# Shaping a minibinder against a single-stranded DNA-binding protein

The target is single-stranded DNA-binding protein from Bifidobacterium.

Target sequence: MALDPSIAVIRGRLAADPELRTTRGGANVASFRVLSSGWERDTAGQRVDVTPTSWQCEAWRDLADHIGASLVKGSQVIITAHPRTDHYQTRDGADRWATRWVVDDIGASLKTATVQITRTRRDHTPGPSTPPASAPAPNPTGPATDPFAGYGQPDPGYDDYEQSDPEF

Starting binder: SYRRVNEILEYLFDQDEVSAEEFEALMEEMMEAAGLSKKNKRKVRRATRKLARKSSEGSLSARMDPLELFILLLEEDQ

All structures and binding outcomes here are computed predictions, not measurements.

## Binder helices 2, 3 and 4

The first step changes Glu21 to Lys in helix 2, Arg49 to Lys in helix 3 and Ile71 to Met in helix 4, and the variant roughly ties with the start in silico. Neither design docks convincingly, leaving no reliable contacts to compare. The start remains the running best.

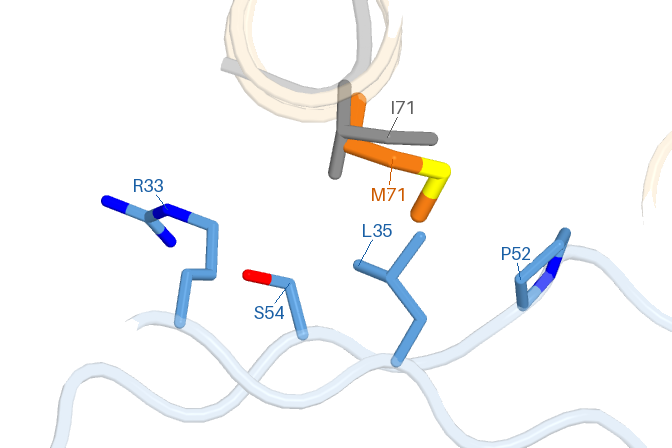
Ile71 to Met, with the old side chain gray, the new one orange and target Arg33, Leu35, Pro52 and Ser54 blue. These views use one predicted model apiece and draw its polar contacts as dashes; the text follows the consensus of the predictions, so the two can differ.

Asp65 to Val, in helix 4, is computed to be unfavorable and is dropped. It removes a negative charge, but with the binder's placement still uncertain, contacts cannot explain the result.

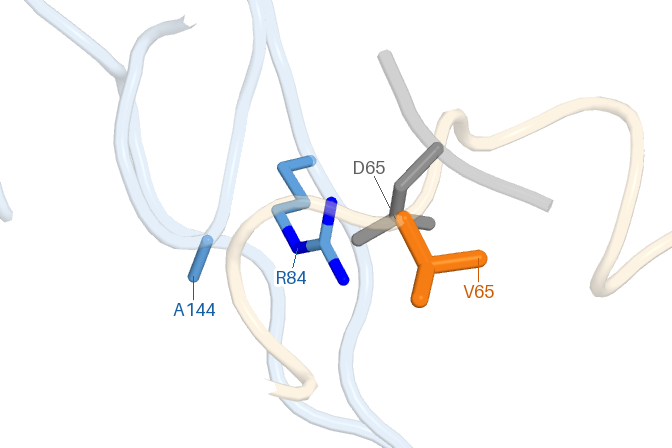
Asp65 to Val with target Arg84 and Ala144, the old binder overlaid on the new pose.

With Arg63 to Met, also in helix 4, the binder far outperforms the start in silico and becomes the running best. It now takes a defined position, yet Met63 makes no consistent contact with the target. The effect of losing this positive charge is presumably indirect.

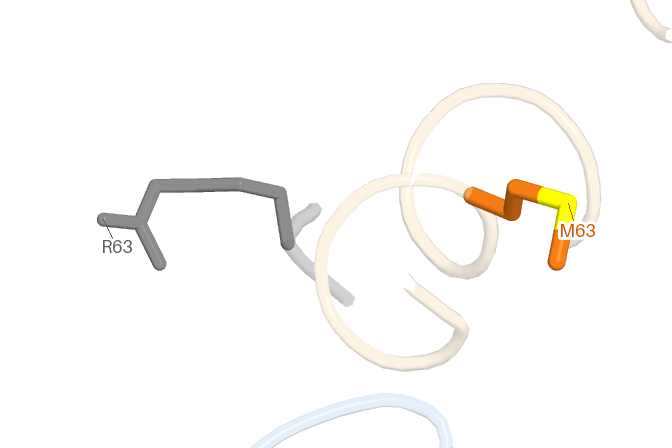
Arg63 to Met, the old binder overlaid on the new pose, with no target residue near enough to draw.

Leu51 to Ala, in helix 3, is computed to be favorable and is carried forward. Neither side chain engages the target steadily. Elsewhere, target Arg13 gains a salt bridge to binder Asp14 and loses contact with binder Leu60, so the smaller residue may let the helices settle differently.

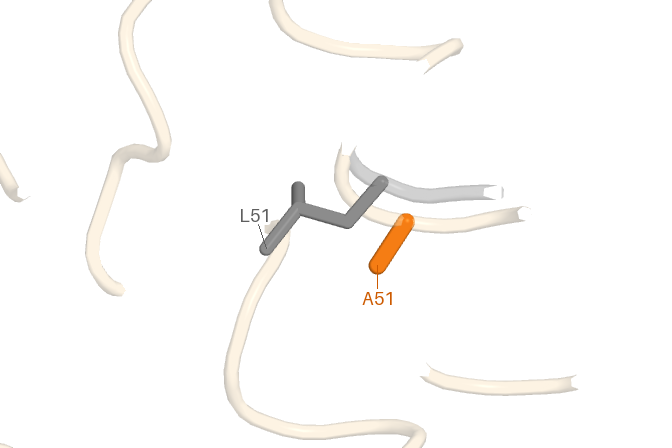
Leu51 to Ala, with no target residue within drawing range.

## Facing target Gly38 and Leu35

Changing Asn6 to His in helix 1 makes the binder underperform the running best by a wide margin in silico. Asn6 nestles against target Ser37 and Gly38 and hydrogen-bonds to Asp49 and the backbones of Gly38 and Val50. With histidine, the binder has no dependable placement. The larger ring probably cannot reproduce the compact amide's bonding geometry, and Asn6 stays.

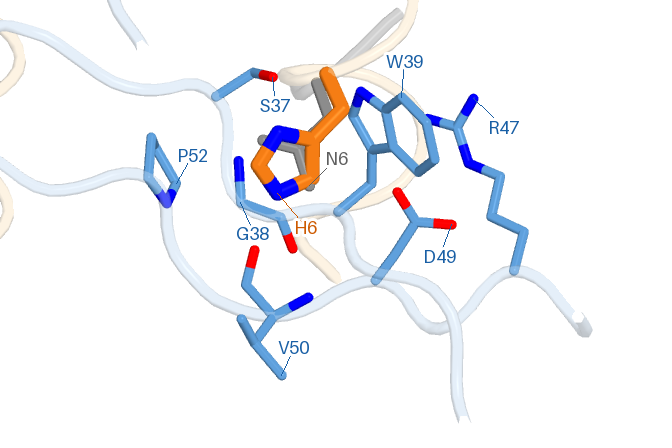
Asn6 to His, the variant overlaid on the earlier pose, with target residues including Ser37, Gly38, Asp49 and Val50.

Glu68 to Asp, in helix 4, is computed to be strongly unfavorable and is discarded. Glutamate lies against target Ala15, Arg33 and Leu35 and forms a salt bridge with Arg33. Aspartate keeps the bridge but no longer packs against that arginine, while binder Leu60 returns to target Arg13. Since the charge is unchanged, glutamate's extra methylene seems to supply useful reach and packing.

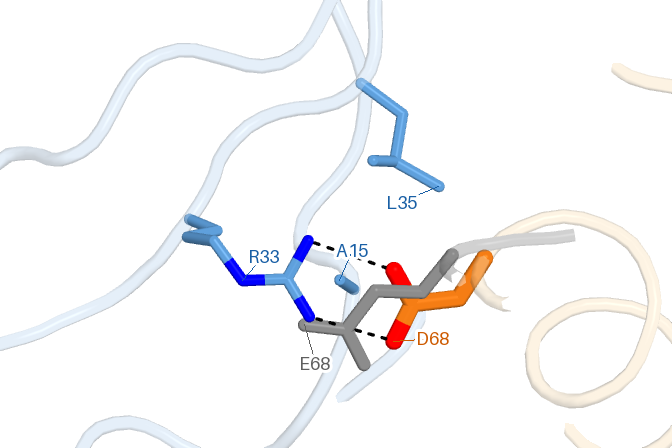
Glu68 to Asp beside target Ala15, Arg33 and Leu35.

Ile71 to Met, now tried alone, underperforms heavily in silico. Isoleucine rests on target Leu35, Pro52, Thr53 and Ser54, whereas methionine misses Ser54. Binder Glu75 also loses its bond to the Ser54 backbone, Leu9 leaves target Ser37, and the Asp14 bridge to target Arg13 gives way to Leu60 packing. Branched isoleucine may seat helix 4 better than flexible methionine, and it stays. The first step probably hid this cost because there was no settled interface to disturb.

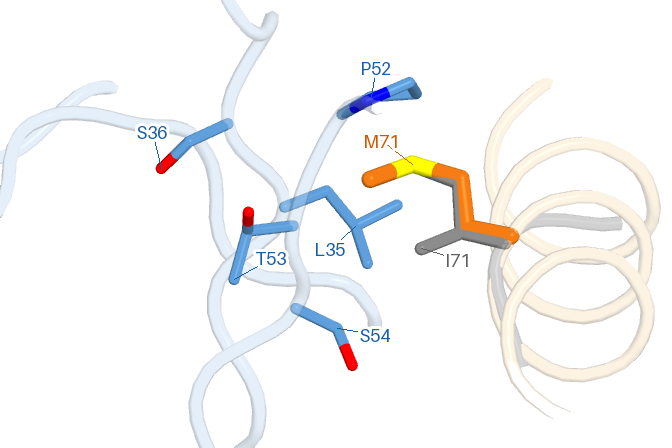
Ile71 to Met among target Leu35, Ser36, Pro52, Thr53 and Ser54.

## Around target Arg13 and Lys73, and behind the interface

The next step combines Phe13 to Trp in helix 1, Arg53 to Lys in helix 3 and Pro66 to Val in helix 4. The variant outperforms the running best in silico, and all three mutations are kept. Binder Phe13 touches only target Arg13, through packing and a backbone hydrogen bond. Trp13 gives up that bond but spreads across target Arg13, Leu35, Ser36 and Ser37.

Binder Ser61 also gains packing and a hydrogen bond with target Lys73, while binder Leu9, Asp14 and Met64 lose their links to target Ser37, Arg13 and Leu35, respectively. Binder positions 53 and 66 have no lasting target contact before or after. The broader ring is a plausible contributor, but replacing proline could also steady helix 4, and this step cannot separate the effects.

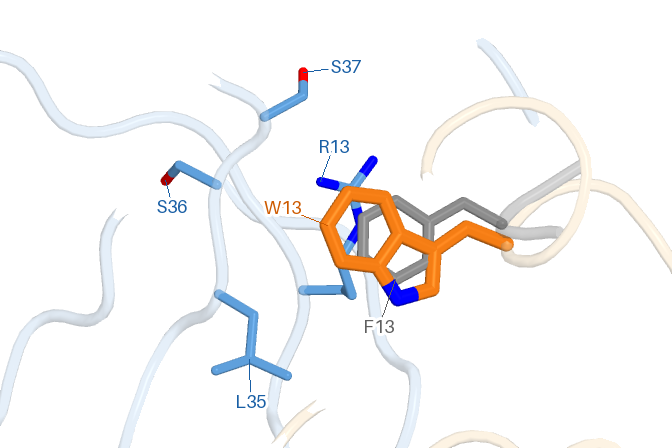
Phe13 to Trp with target Arg13, Leu35, Ser36 and Ser37.

Arg46 to Lys, in helix 3, is computed to be unfavorable and is not kept. Neither residue holds a contact with the target, so any effect is probably indirect. Binder Glu10 loses its hydrogen bond and packing with target Ser37, and Trp13 leaves target Ser36. Contacts gained by binder Leu9, Met64 and the Trp13 backbone apparently do not compensate.

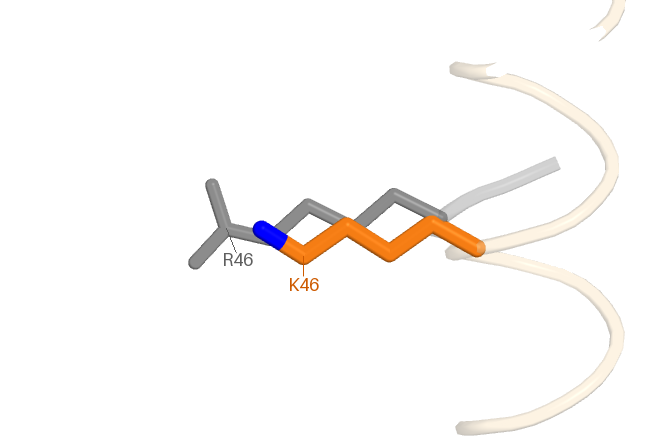
Arg46 to Lys, with no target residue close enough to show.

Glu57 to Gln makes little difference in silico, so the running best stands. This loop position engages the target in neither form, which may be why its charge is dispensable.

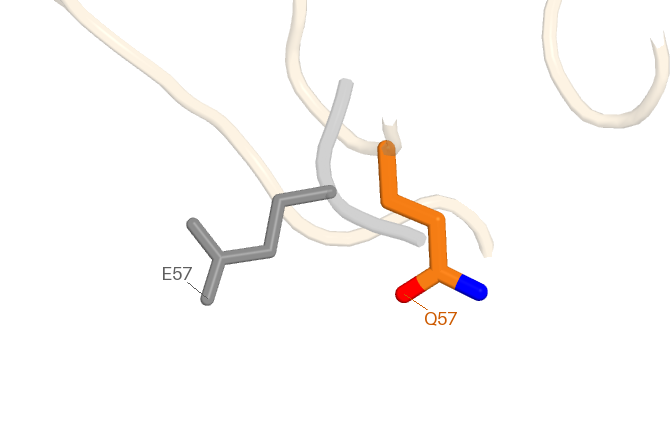
Glu57 to Gln, with no target residue near enough to appear.

Together, Glu7 to Trp in helix 1 and Ser61 to Tyr and Met64 to Tyr in helix 4 underperform in silico and are set aside. Binder position 7 only grazes target Arg47 either way. Tyr61 keeps the packing and backbone hydrogen bond with target Lys73 but loses serine's additional hydrogen bond. Tyr64 retains methionine's contact with target Arg13 and adds Lys73 and Gly74, while binder Arg3 stops packing against target Arg47. Added bulk may not repay these losses, though no single mutation can be blamed.

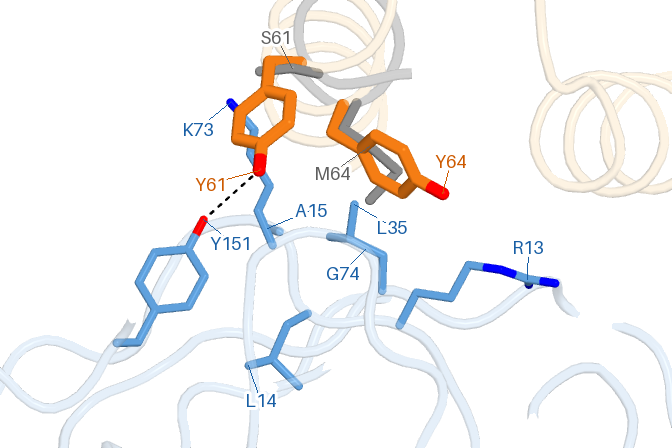
Met64 to Tyr and Ser61 to Tyr, with target residues including Arg13, Lys73 and Gly74.

## Helix 1 along target Ser37 to Pro52

Val5 to Thr is computed to be about neutral, and valine stays. Both side chains sit against target Pro52, suggesting that their shared branched shape suffices. A new hydrogen bond from binder Glu75 to target Thr53 brings no evident advantage.

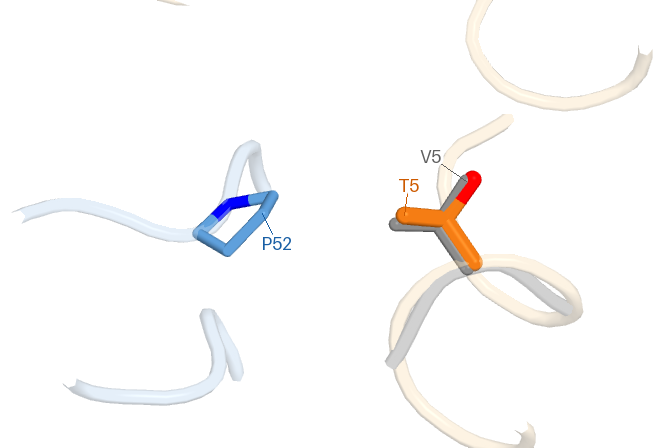
Val5 to Thr beside target Pro52.

After Glu10 to Val, the binder underperforms sharply in silico. Glutamate lies against target Ser37, hydrogen-bonds to Ser37 and Trp39, and forms a salt bridge with Arg47. Valine keeps none of this, and binder Arg3 also loses its packing against Arg47. A short, nonpolar side chain appears unable to serve this polar site, so Glu10 remains.

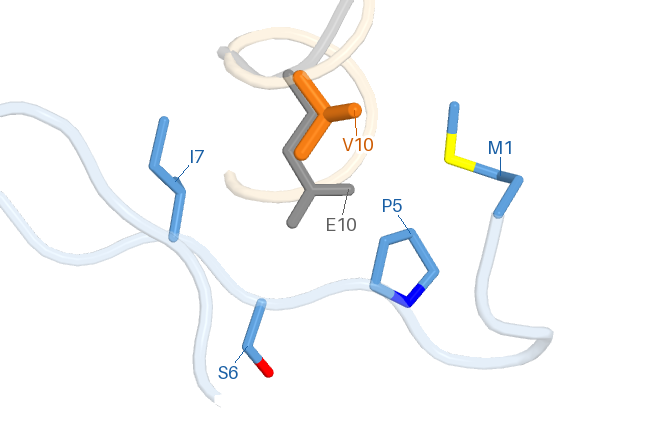
Glu10 to Val with target Met1, Pro5, Ser6 and Ile7, the old binder overlaid on the new pose.

Combining Arg3 to Gln and Glu10 to Trp with Leu67 to Ile in helix 4 is computed to be highly unfavorable, and none is kept. Arg3 lies along target Arg47 and Asp49, hydrogen-bonding to the former's backbone and forming a salt bridge with the latter. Leu67 merely brushes target Leu35. The variant no longer docks reliably, plausibly because the polar contacts of Arg3 and Glu10 go together, although the mutations' shares are unknown.

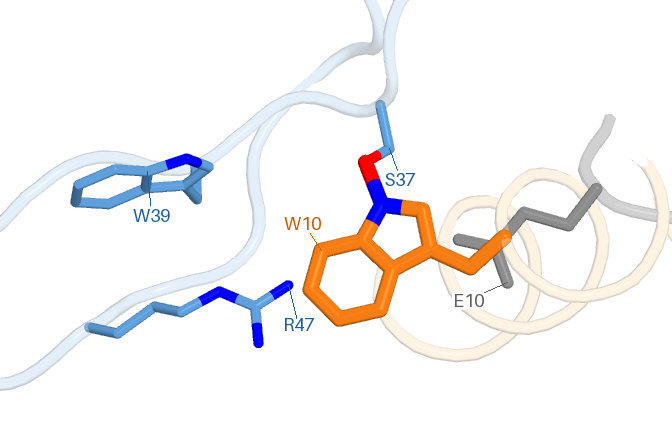
Glu10 to Trp with target Ser37, Trp39 and Arg47.

Arg3 to Asn, on its own, greatly underperforms in silico and is dropped. Asparagine still touches target Arg47 but loses the bond to its backbone and the salt bridge to Asp49. Binder Asn6 also loses its hydrogen bond to Asp49, though Tyr2 gains one through its backbone. Arginine's length and charge seem to outweigh any repulsion from the positive Arg47.

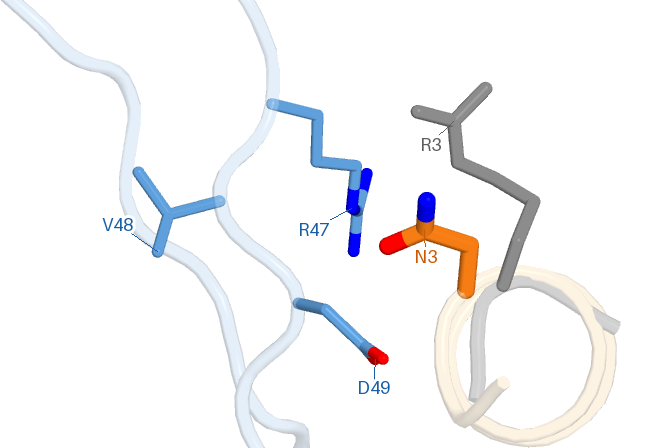
Arg3 to Asn beside target Arg47, Val48 and Asp49.

## The whole interface

The overall best design carries Phe13 to Trp, Leu51 to Ala, Arg53 to Lys, Arg63 to Met and Pro66 to Val. It far outperforms the start in silico and has a confidently predicted interface.

Final binder: SYRRVNEILEYLWDQDEVSAEEFEALMEEMMEAAGLSKKNKRKVRRATRKAAKKSSEGSLSAMMDVLELFILLLEEDQ

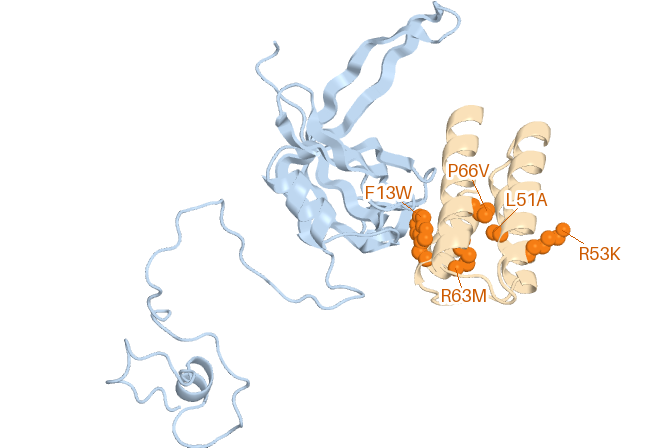
The final complex, with the target pale blue, the binder pale orange and side chains that differ from the start as orange spheres.

The predictions favor a binder that meets this target with helices 1 and 4. On helix 1, they favor a long positive Arg3 for target Asp49, a compact Asn6 amide for the backbone at Gly38 and Val50, and an acidic Glu10 for Ser37, Trp39 and Arg47. Position 5 accepts valine or threonine against target Pro52. A broad aromatic at position 13 covers target Arg13 and Leu35 through Ser37, though tryptophan is tested only in combination.

On helix 4, they favor the full length of Glu68 against target Arg33, and branched, hydrophobic Ile71 against Leu35 and Pro52 through Ser54. In the model, binder Ser61 and Asp65 hold target Lys73, and Glu75 bonds to target Ser54. Away from the contacts, Met63, Ala51 and Arg46 are preferred to the alternatives tried.

The predictions argue against shortening Arg3 or Glu68, enlarging Asn6, making Glu10 hydrophobic, or adding aromatics at positions 7, 61 and 64 together. Even a swap that preserves charge or hydrophobicity can cost much of the predicted binding when it changes reach or shape.